Side-chain replacements in a nanobody designed against rat cystatin-12

How does a binder cover a surface where acidic side chains lie among methionine and aromatic rings? Nonpolar groups benefit from burial, while carboxylates give up water at a cost unless they find polar partners. This site on rat cystatin-12 presents both, spread across helix, strand and loop.

Target sequence: KFIEIDKNEEEFAMSMEHVLFHFNENQNDDFAYKFLRVRRSLRKKYTQKYLVDLEMGRTLCGKYDEDIDNCPLQEGPGEKKVRCTYIVETRVWVTEFTILNSTCVQT

Starting nanobody: EVQLVESGGGLVQPGGSLTLSCAASGFTSPIYLMAWYRQAPGKKRELVAFILRRGGKLYMDSVKGRFTISRDNAKNSVYLQMNSLRAEDTAVYYCAARSSSSSPLSWGQGTLVTVSS

Modelled complex:
Amino acid sequence: KFIEIDKNEEEFAMSMEHVLFHFNENQNDDFAYKFLRVRRSLRKKYTQKYLVDLEMGRTLCGKYDEDIDNCPLQEGPGEKKVRCTYIVETRVWVTEFTILNSTCVQT
Amino acid sequence: EVQLVESGGGLVQPGGSLTLSCAASGFTSPIYLMAWYRQAPGKKRELVAFILRRGGKLYMDSVKGRFTISRDNAKNSVYLQMNSLRAEDTAVYYCAARSSSSSPLSWGQGTLVTVSS
């Protein structure tokens, strides 16, 4: 059973940063996406499996720029937003994040 | 060729401080994750702390409040400031890094930290 957790919990925050990096690493767009908001932050009871439900928006910066968080979002014709739900198994003691499931839709 | 080179290890008294440094070279894309591990004699290698490219950090409970991890992305370097050192911190400290979300870690050769009175 998944339970609601604080989005600022360390392992959830690390899982969130990981899935954002993973999204940017694997999408075909040359522009980087940045975090907009957390919709749901859940953890499966008695496990290290997290449900990360977040919205991301396309920025004017490239995927490997240093400070994407301060980069402006594209507006008007270049505007693009996505909502993605990830199930992530997070094993911090070995620095491993495994995305077990992902679903993304443009919003 | 990927290389990770640690420095800054040495002998220090309990309560003392050391700063470890690690410089990475040979990665073809920006480094996503940099970490410090340690291995005491007769023990398994264990994570100490890691830091992600955007600055997210995590420390194992045994070092939280005493150690600080930081990185300099322009220099592809990671640092570990170790304060209030204890005998149980004695270990070889290894730098580790990877440039993708799923690739294996690359490892440095290690630097010895000895905490002894």

All structures and changes in binding described here come from calculation, and none has been checked by experiment. Residues are numbered sequentially along each chain, without an antibody numbering scheme. Each mutant is made from the best design so far and compared with it, and only improvements are carried forward.

1. What does p.Leu58Trp do in CDR2? Predicted affinity stays about level. The indole keeps leucine's contacts with target Met14 and Val92 and also reaches Trp93. Binder Lys64, however, loses its salt bridge to target Glu10, which may offset the added packing.

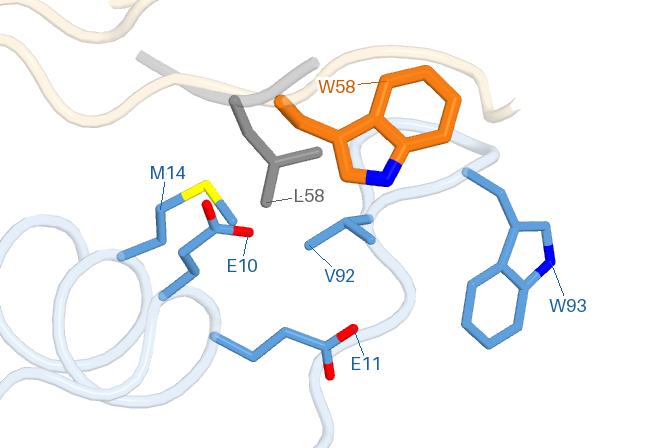
The p.Leu58Trp site, with the old side chain gray, the new one orange, and target Glu10, Met14, Val92 and Trp93 blue. In every panel, a dashed line is a polar contact in that particular model; only those that persist from model to model count as bonds in the text.

2. How does p.Ser100Pro fare in CDR3? It ranks about the same. Serine only grazes target Phe21 and Glu25, and proline only grazes Glu25, so there is probably little interaction here to lose.

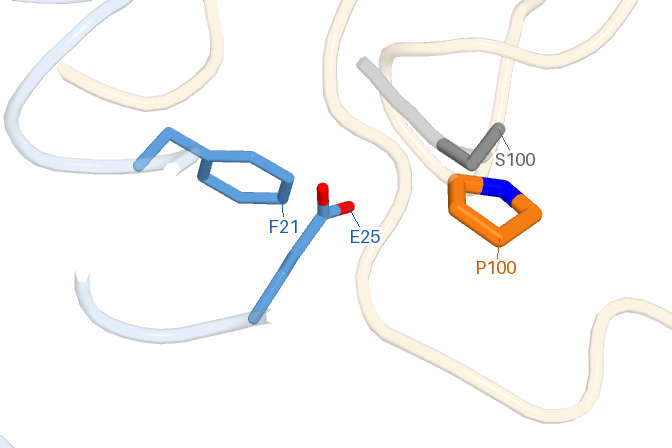
The p.Ser100Pro site with target Phe21 and Glu25.

3. What follows from p.Leu33Thr in CDR1? The calculation shows no real preference. The shorter threonine largely gives up leucine's contact with target Thr95, while binder Leu52 picks up target Phe97, perhaps in compensation.

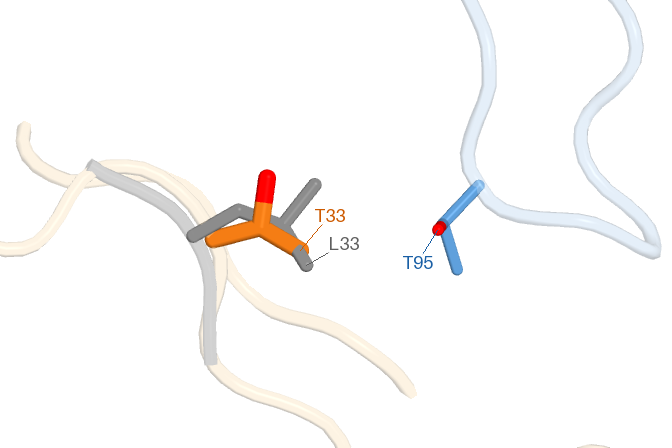
The p.Leu33Thr site with target Thr95.

4. Where does p.Ser101Met, in CDR3, rank? It roughly ties with the starting design. Serine lies against target Phe21 and hydrogen-bonds to Glu25, whereas methionine rests on target His18. New binder contacts with the target's Tyr64 to Glu66 loop may balance the lost bonds.

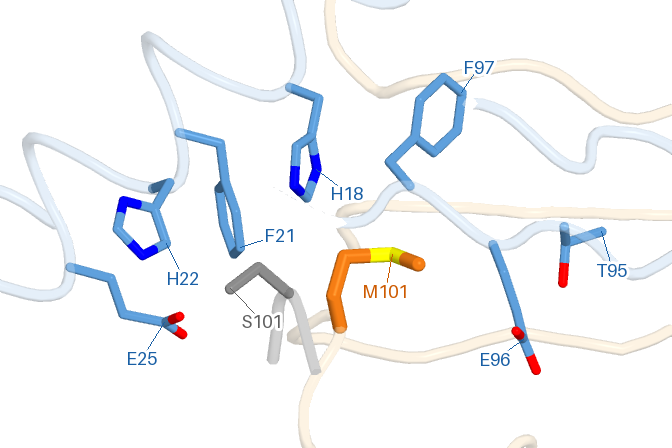
The p.Ser101Met site with target His18, Phe21 and Glu25.

5. What is the effect of p.Gly56Asp in CDR2? Predicted affinity hardly moves. The backbone hydrogen bond to target Glu17 survives, and the new side chain lies against Met14 and Glu17. Bringing two carboxylates together plausibly cancels the benefit of filling that space.

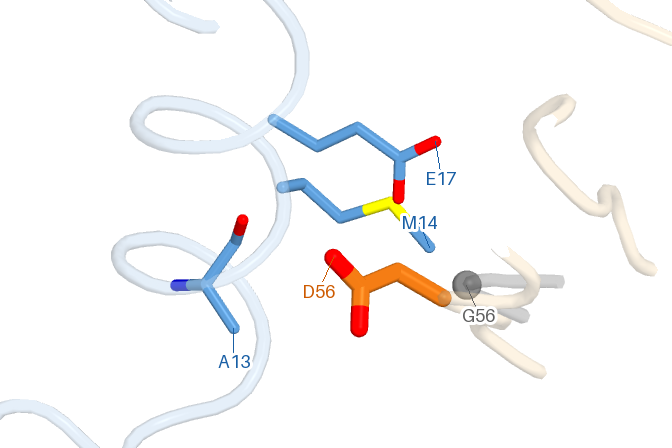
The p.Gly56Asp site with target Ala13, Met14 and Glu17.

6. How does the calculation treat p.Leu52Lys in CDR2? It is strongly disfavored. Leucine sits against target Met14 and Glu17, but with lysine the complex cannot be modelled reliably. Although a nearby glutamate might seem to invite a positive charge, burying that charge probably costs too much.

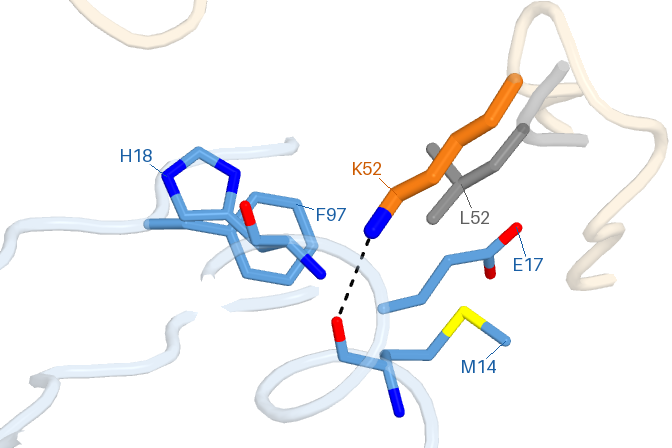
The p.Leu52Lys site with target Met14, Glu17, His18 and Phe97.

7. What happens with p.Gly56Ser/p.Ser101Asn, in CDR2 and CDR3? Predicted affinity rises, making this the best design so far. Binder Ser56 keeps the backbone bond to target Glu17, adds a side-chain hydrogen bond to it and touches Met14. Binder Asn101 leaves target Phe21 and Glu25 for His18 and the backbone of Phe97. A hydroxyl suits a neighboring carboxylate, but this mutant cannot separate the two contributions.

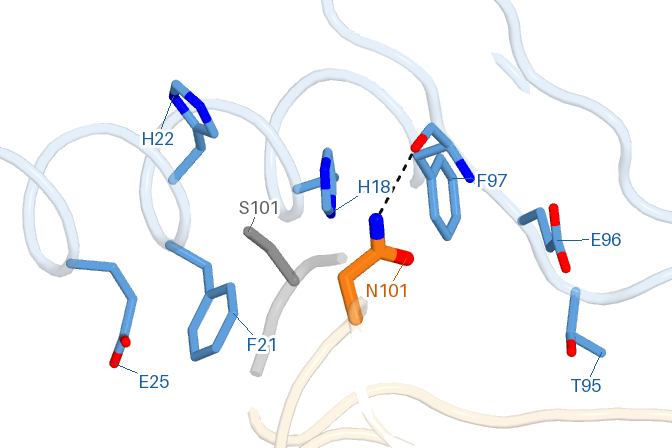
The p.Ser101Asn site with target His18, Phe21, Glu25 and Phe97.

8. How does p.Arg53Tyr/p.Pro104Ser, in CDR2 and CDR3, compare? It scores below the best design so far. Binder Arg53 hydrogen-bonds to the target backbone at Asp65 and Glu66, whereas tyrosine only skims that loop. Binder position 104 makes no lasting contact either way, though removing proline could loosen CDR3, so either replacement may be responsible.

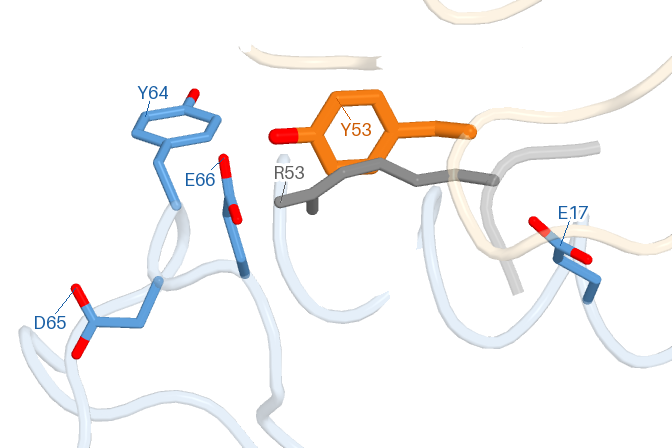
The p.Arg53Tyr site with target Glu17, Tyr64, Asp65 and Glu66.

9. What does p.Leu52Gln do in CDR2? Predicted affinity falls sharply. Glutamine still meets target Met14 and Glu17 and even adds a hydrogen bond to the Met14 backbone, so its contacts alone do not explain the drop. Taken with lysine, it suggests that this position poorly repays stripping water from a polar group.

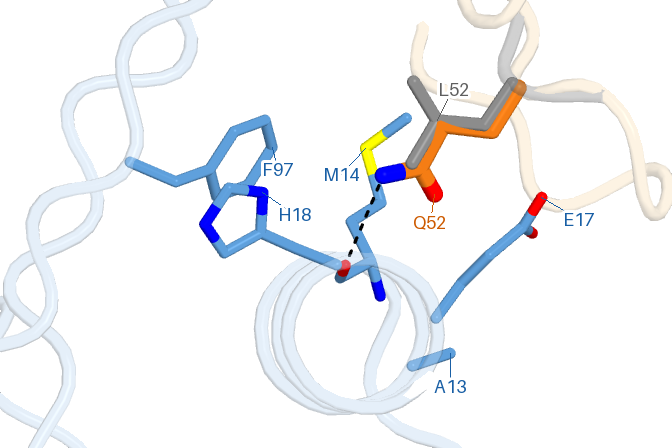
The p.Leu52Gln site with target Met14, Glu17, His18 and Phe97.

10. Where does p.Ser56Ala/p.Arg98Ala, in CDR2 and CDR3, stand? It ranks worse. Binder Ala56 touches target Ala13, Met14 and Glu17 but lacks the hydroxyl that bonds to Glu17. Binder Ala98 forfeits arginine's hydrogen bonds to target Thr95, and framework Leu47 parts from target Trp93 and Thr95. Losses on either the helix or the strand could account for the result.

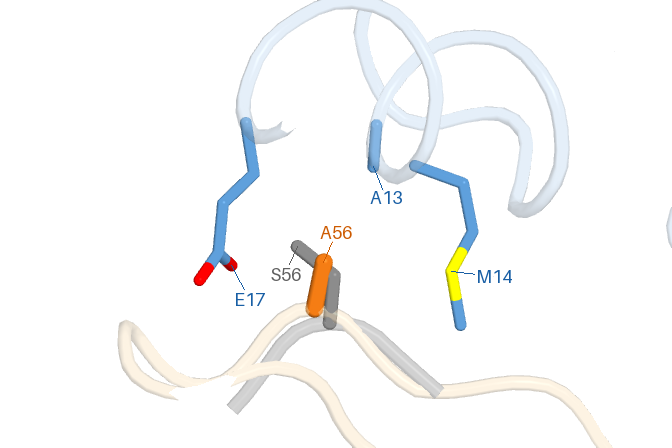
The p.Ser56Ala site with target Ala13, Met14 and Glu17.

11. What comes of p.Leu52Met/p.Arg54Leu, both in CDR2? The calculation disfavors the pair. Binder Met52 extends leucine's contacts to target His18 and Phe97, while binder Leu54 loses arginine's salt bridge to target Asp69 and its contact with Leu20. Touching more residues need not mean fitting better, and the cost cannot be assigned to one replacement.

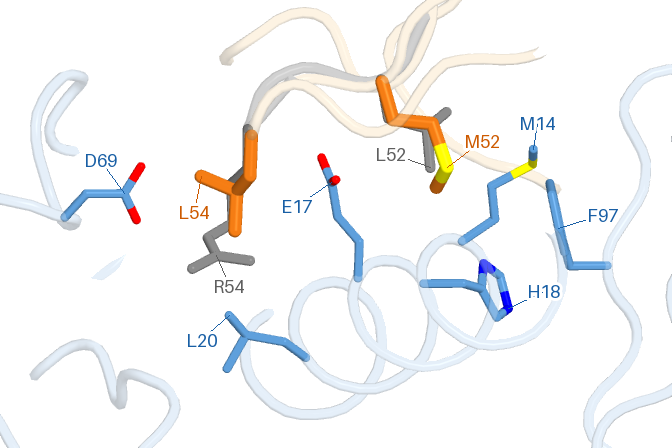
The p.Leu52Met/p.Arg54Leu sites with target Met14, Glu17, His18, Leu20, Asp69 and Phe97.

12. How does p.Tyr32Arg/p.Ser56Gln fare, in CDR1 and CDR2? It scores far below the best design so far and yields no dependable binding geometry. The mutant removes both the tyrosine that meets target His18 and Phe21 and the serine hydroxyl that bonds to target Glu17. Arginine may suit those rings poorly, but glutamine could also contribute.

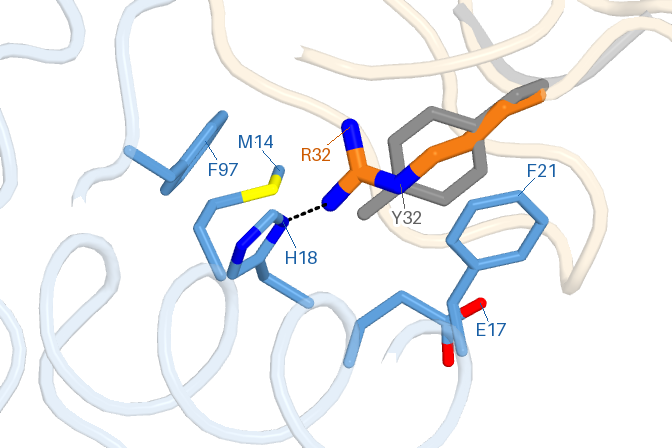
The p.Tyr32Arg site with target Glu17, His18 and Phe21.

13. What is the effect of p.Arg54Ser/p.Ser56Tyr in CDR2? The pair is favored by the calculation and carried forward. Binder Ser54 hydrogen-bonds to target Glu17, giving up arginine's salt bridge to Asp69. Binder Tyr56 stops bonding to target Glu17, instead lying along Ala13, Met14 and Glu17 and bonding to the Glu10 backbone. The two may cooperate, one supplying the carboxylate with a hydroxyl while the other covers the helix.

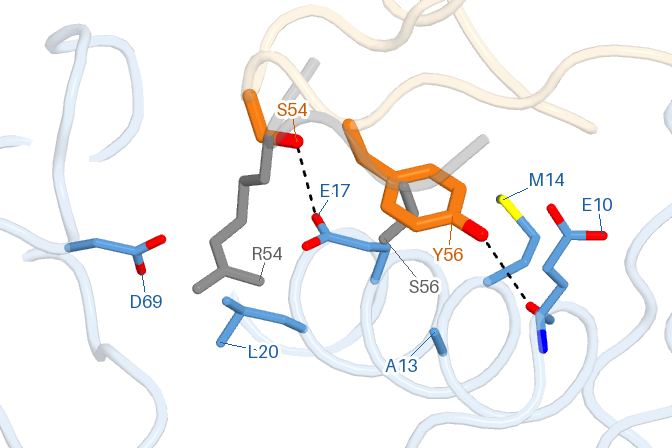
The p.Arg54Ser/p.Ser56Tyr sites with target Glu10, Ala13, Met14, Glu17 and Asp69.

14. What happens with p.Arg53Tyr/p.Arg98Tyr, in CDR2 and CDR3? This mutant ranks far worse, and no trustworthy complex emerges. Before the change, binder Arg53 only brushes target Lys63 and Tyr64, while binder Arg98 hydrogen-bonds to the backbone of target Thr95. Losing that bond is a possible cause, but the pair alone cannot establish it.

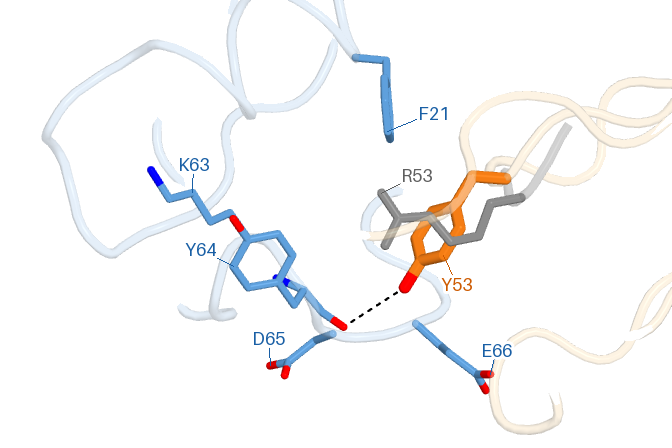
The p.Arg53Tyr site with target Lys63, Tyr64, Asp65 and Glu66.

15. What does p.Arg53Tyr do alone? Predicted affinity is essentially unchanged, so arginine stays. Tyrosine turns a glancing contact with target Tyr64 into packing and a hydrogen bond to its backbone, while binder Tyr56 loses its bond to target Glu10. This implicates p.Arg98Tyr, alone or in combination, in the previous mutant's fall.

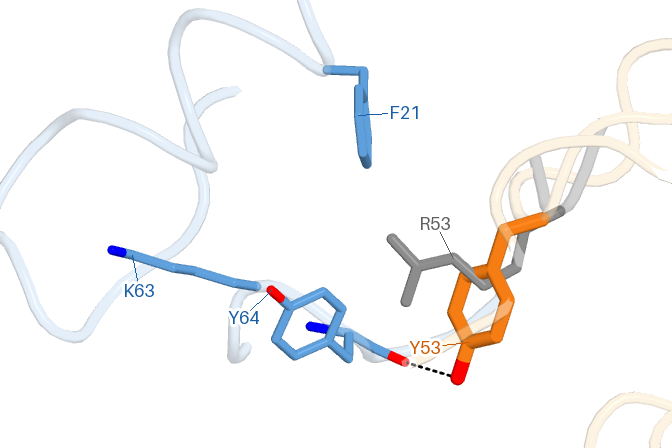
The p.Arg53Tyr site with target Phe21, Lys63 and Tyr64.

16. How does p.Asn101Ser, restoring the original CDR3 residue, compare? It scores above the best design so far and is kept. Serine leaves target His18 and Phe97 to lie against Phe21 and His22, and it hydrogen-bonds to target Glu25 through backbone and side chain. Satisfying this carboxylate probably helps. Mutant 7 may therefore owe its gain to Ser56, although CDR2 has since changed.

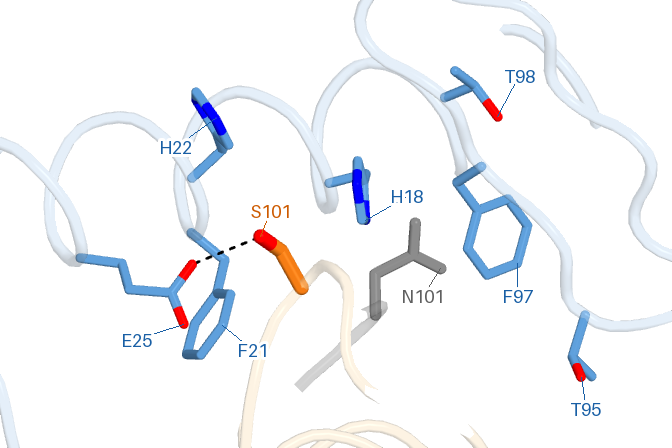
The p.Asn101Ser site with target His18, Phe21, His22, Glu25 and Phe97.

Mutant 16 is the best design overall. It ranks far better than the start, from which it differs only by p.Arg54Ser/p.Gly56Tyr, and its interface is predicted with confidence.

Final nanobody: EVQLVESGGGLVQPGGSLTLSCAASGFTSPIYLMAWYRQAPGKKRELVAFILRSGYKLYMDSVKGRFTISRDNAKNSVYLQMNSLRAEDTAVYYCAARSSSSSPLSWGQGTLVTVSS

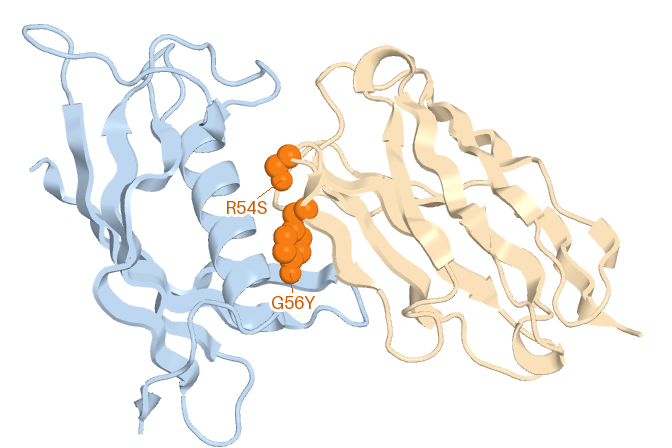
The whole final complex, with the target pale blue, the binder pale orange and the side chains that differ from the start as orange spheres.

What does this target want from a binder? Along its helix, the predictions favor nonpolar cover combined with neutral hydrogen-bond donors. Binder Leu52 and Tyr56 cover target Met14, and binder Tyr32 meets target His18 and Phe21. The small hydroxyl side chains of binder Ser54 and Ser101 partner target Glu17 and Glu25, respectively, with Ser54 and Tyr56 supported only as a pair.

Beside the helix, binder Leu33, Leu47, Phe50 and Leu58 supply hydrophobic contact for the target's Val92 to Phe97 stretch, and binder Arg98 bonds to the backbone of target Thr95. The single replacements tried at binder positions 33, 58 and 100 make little difference, as does tyrosine at 53 once Ser54 and Tyr56 are present.

The predictions argue most clearly against a charged or polar side chain at binder position 52. They also counsel keeping binder Tyr32 and Arg98, although that evidence comes from paired replacements. The site's acidity alone is no reason to add positive charge, since both mutants that do so are strongly disfavored.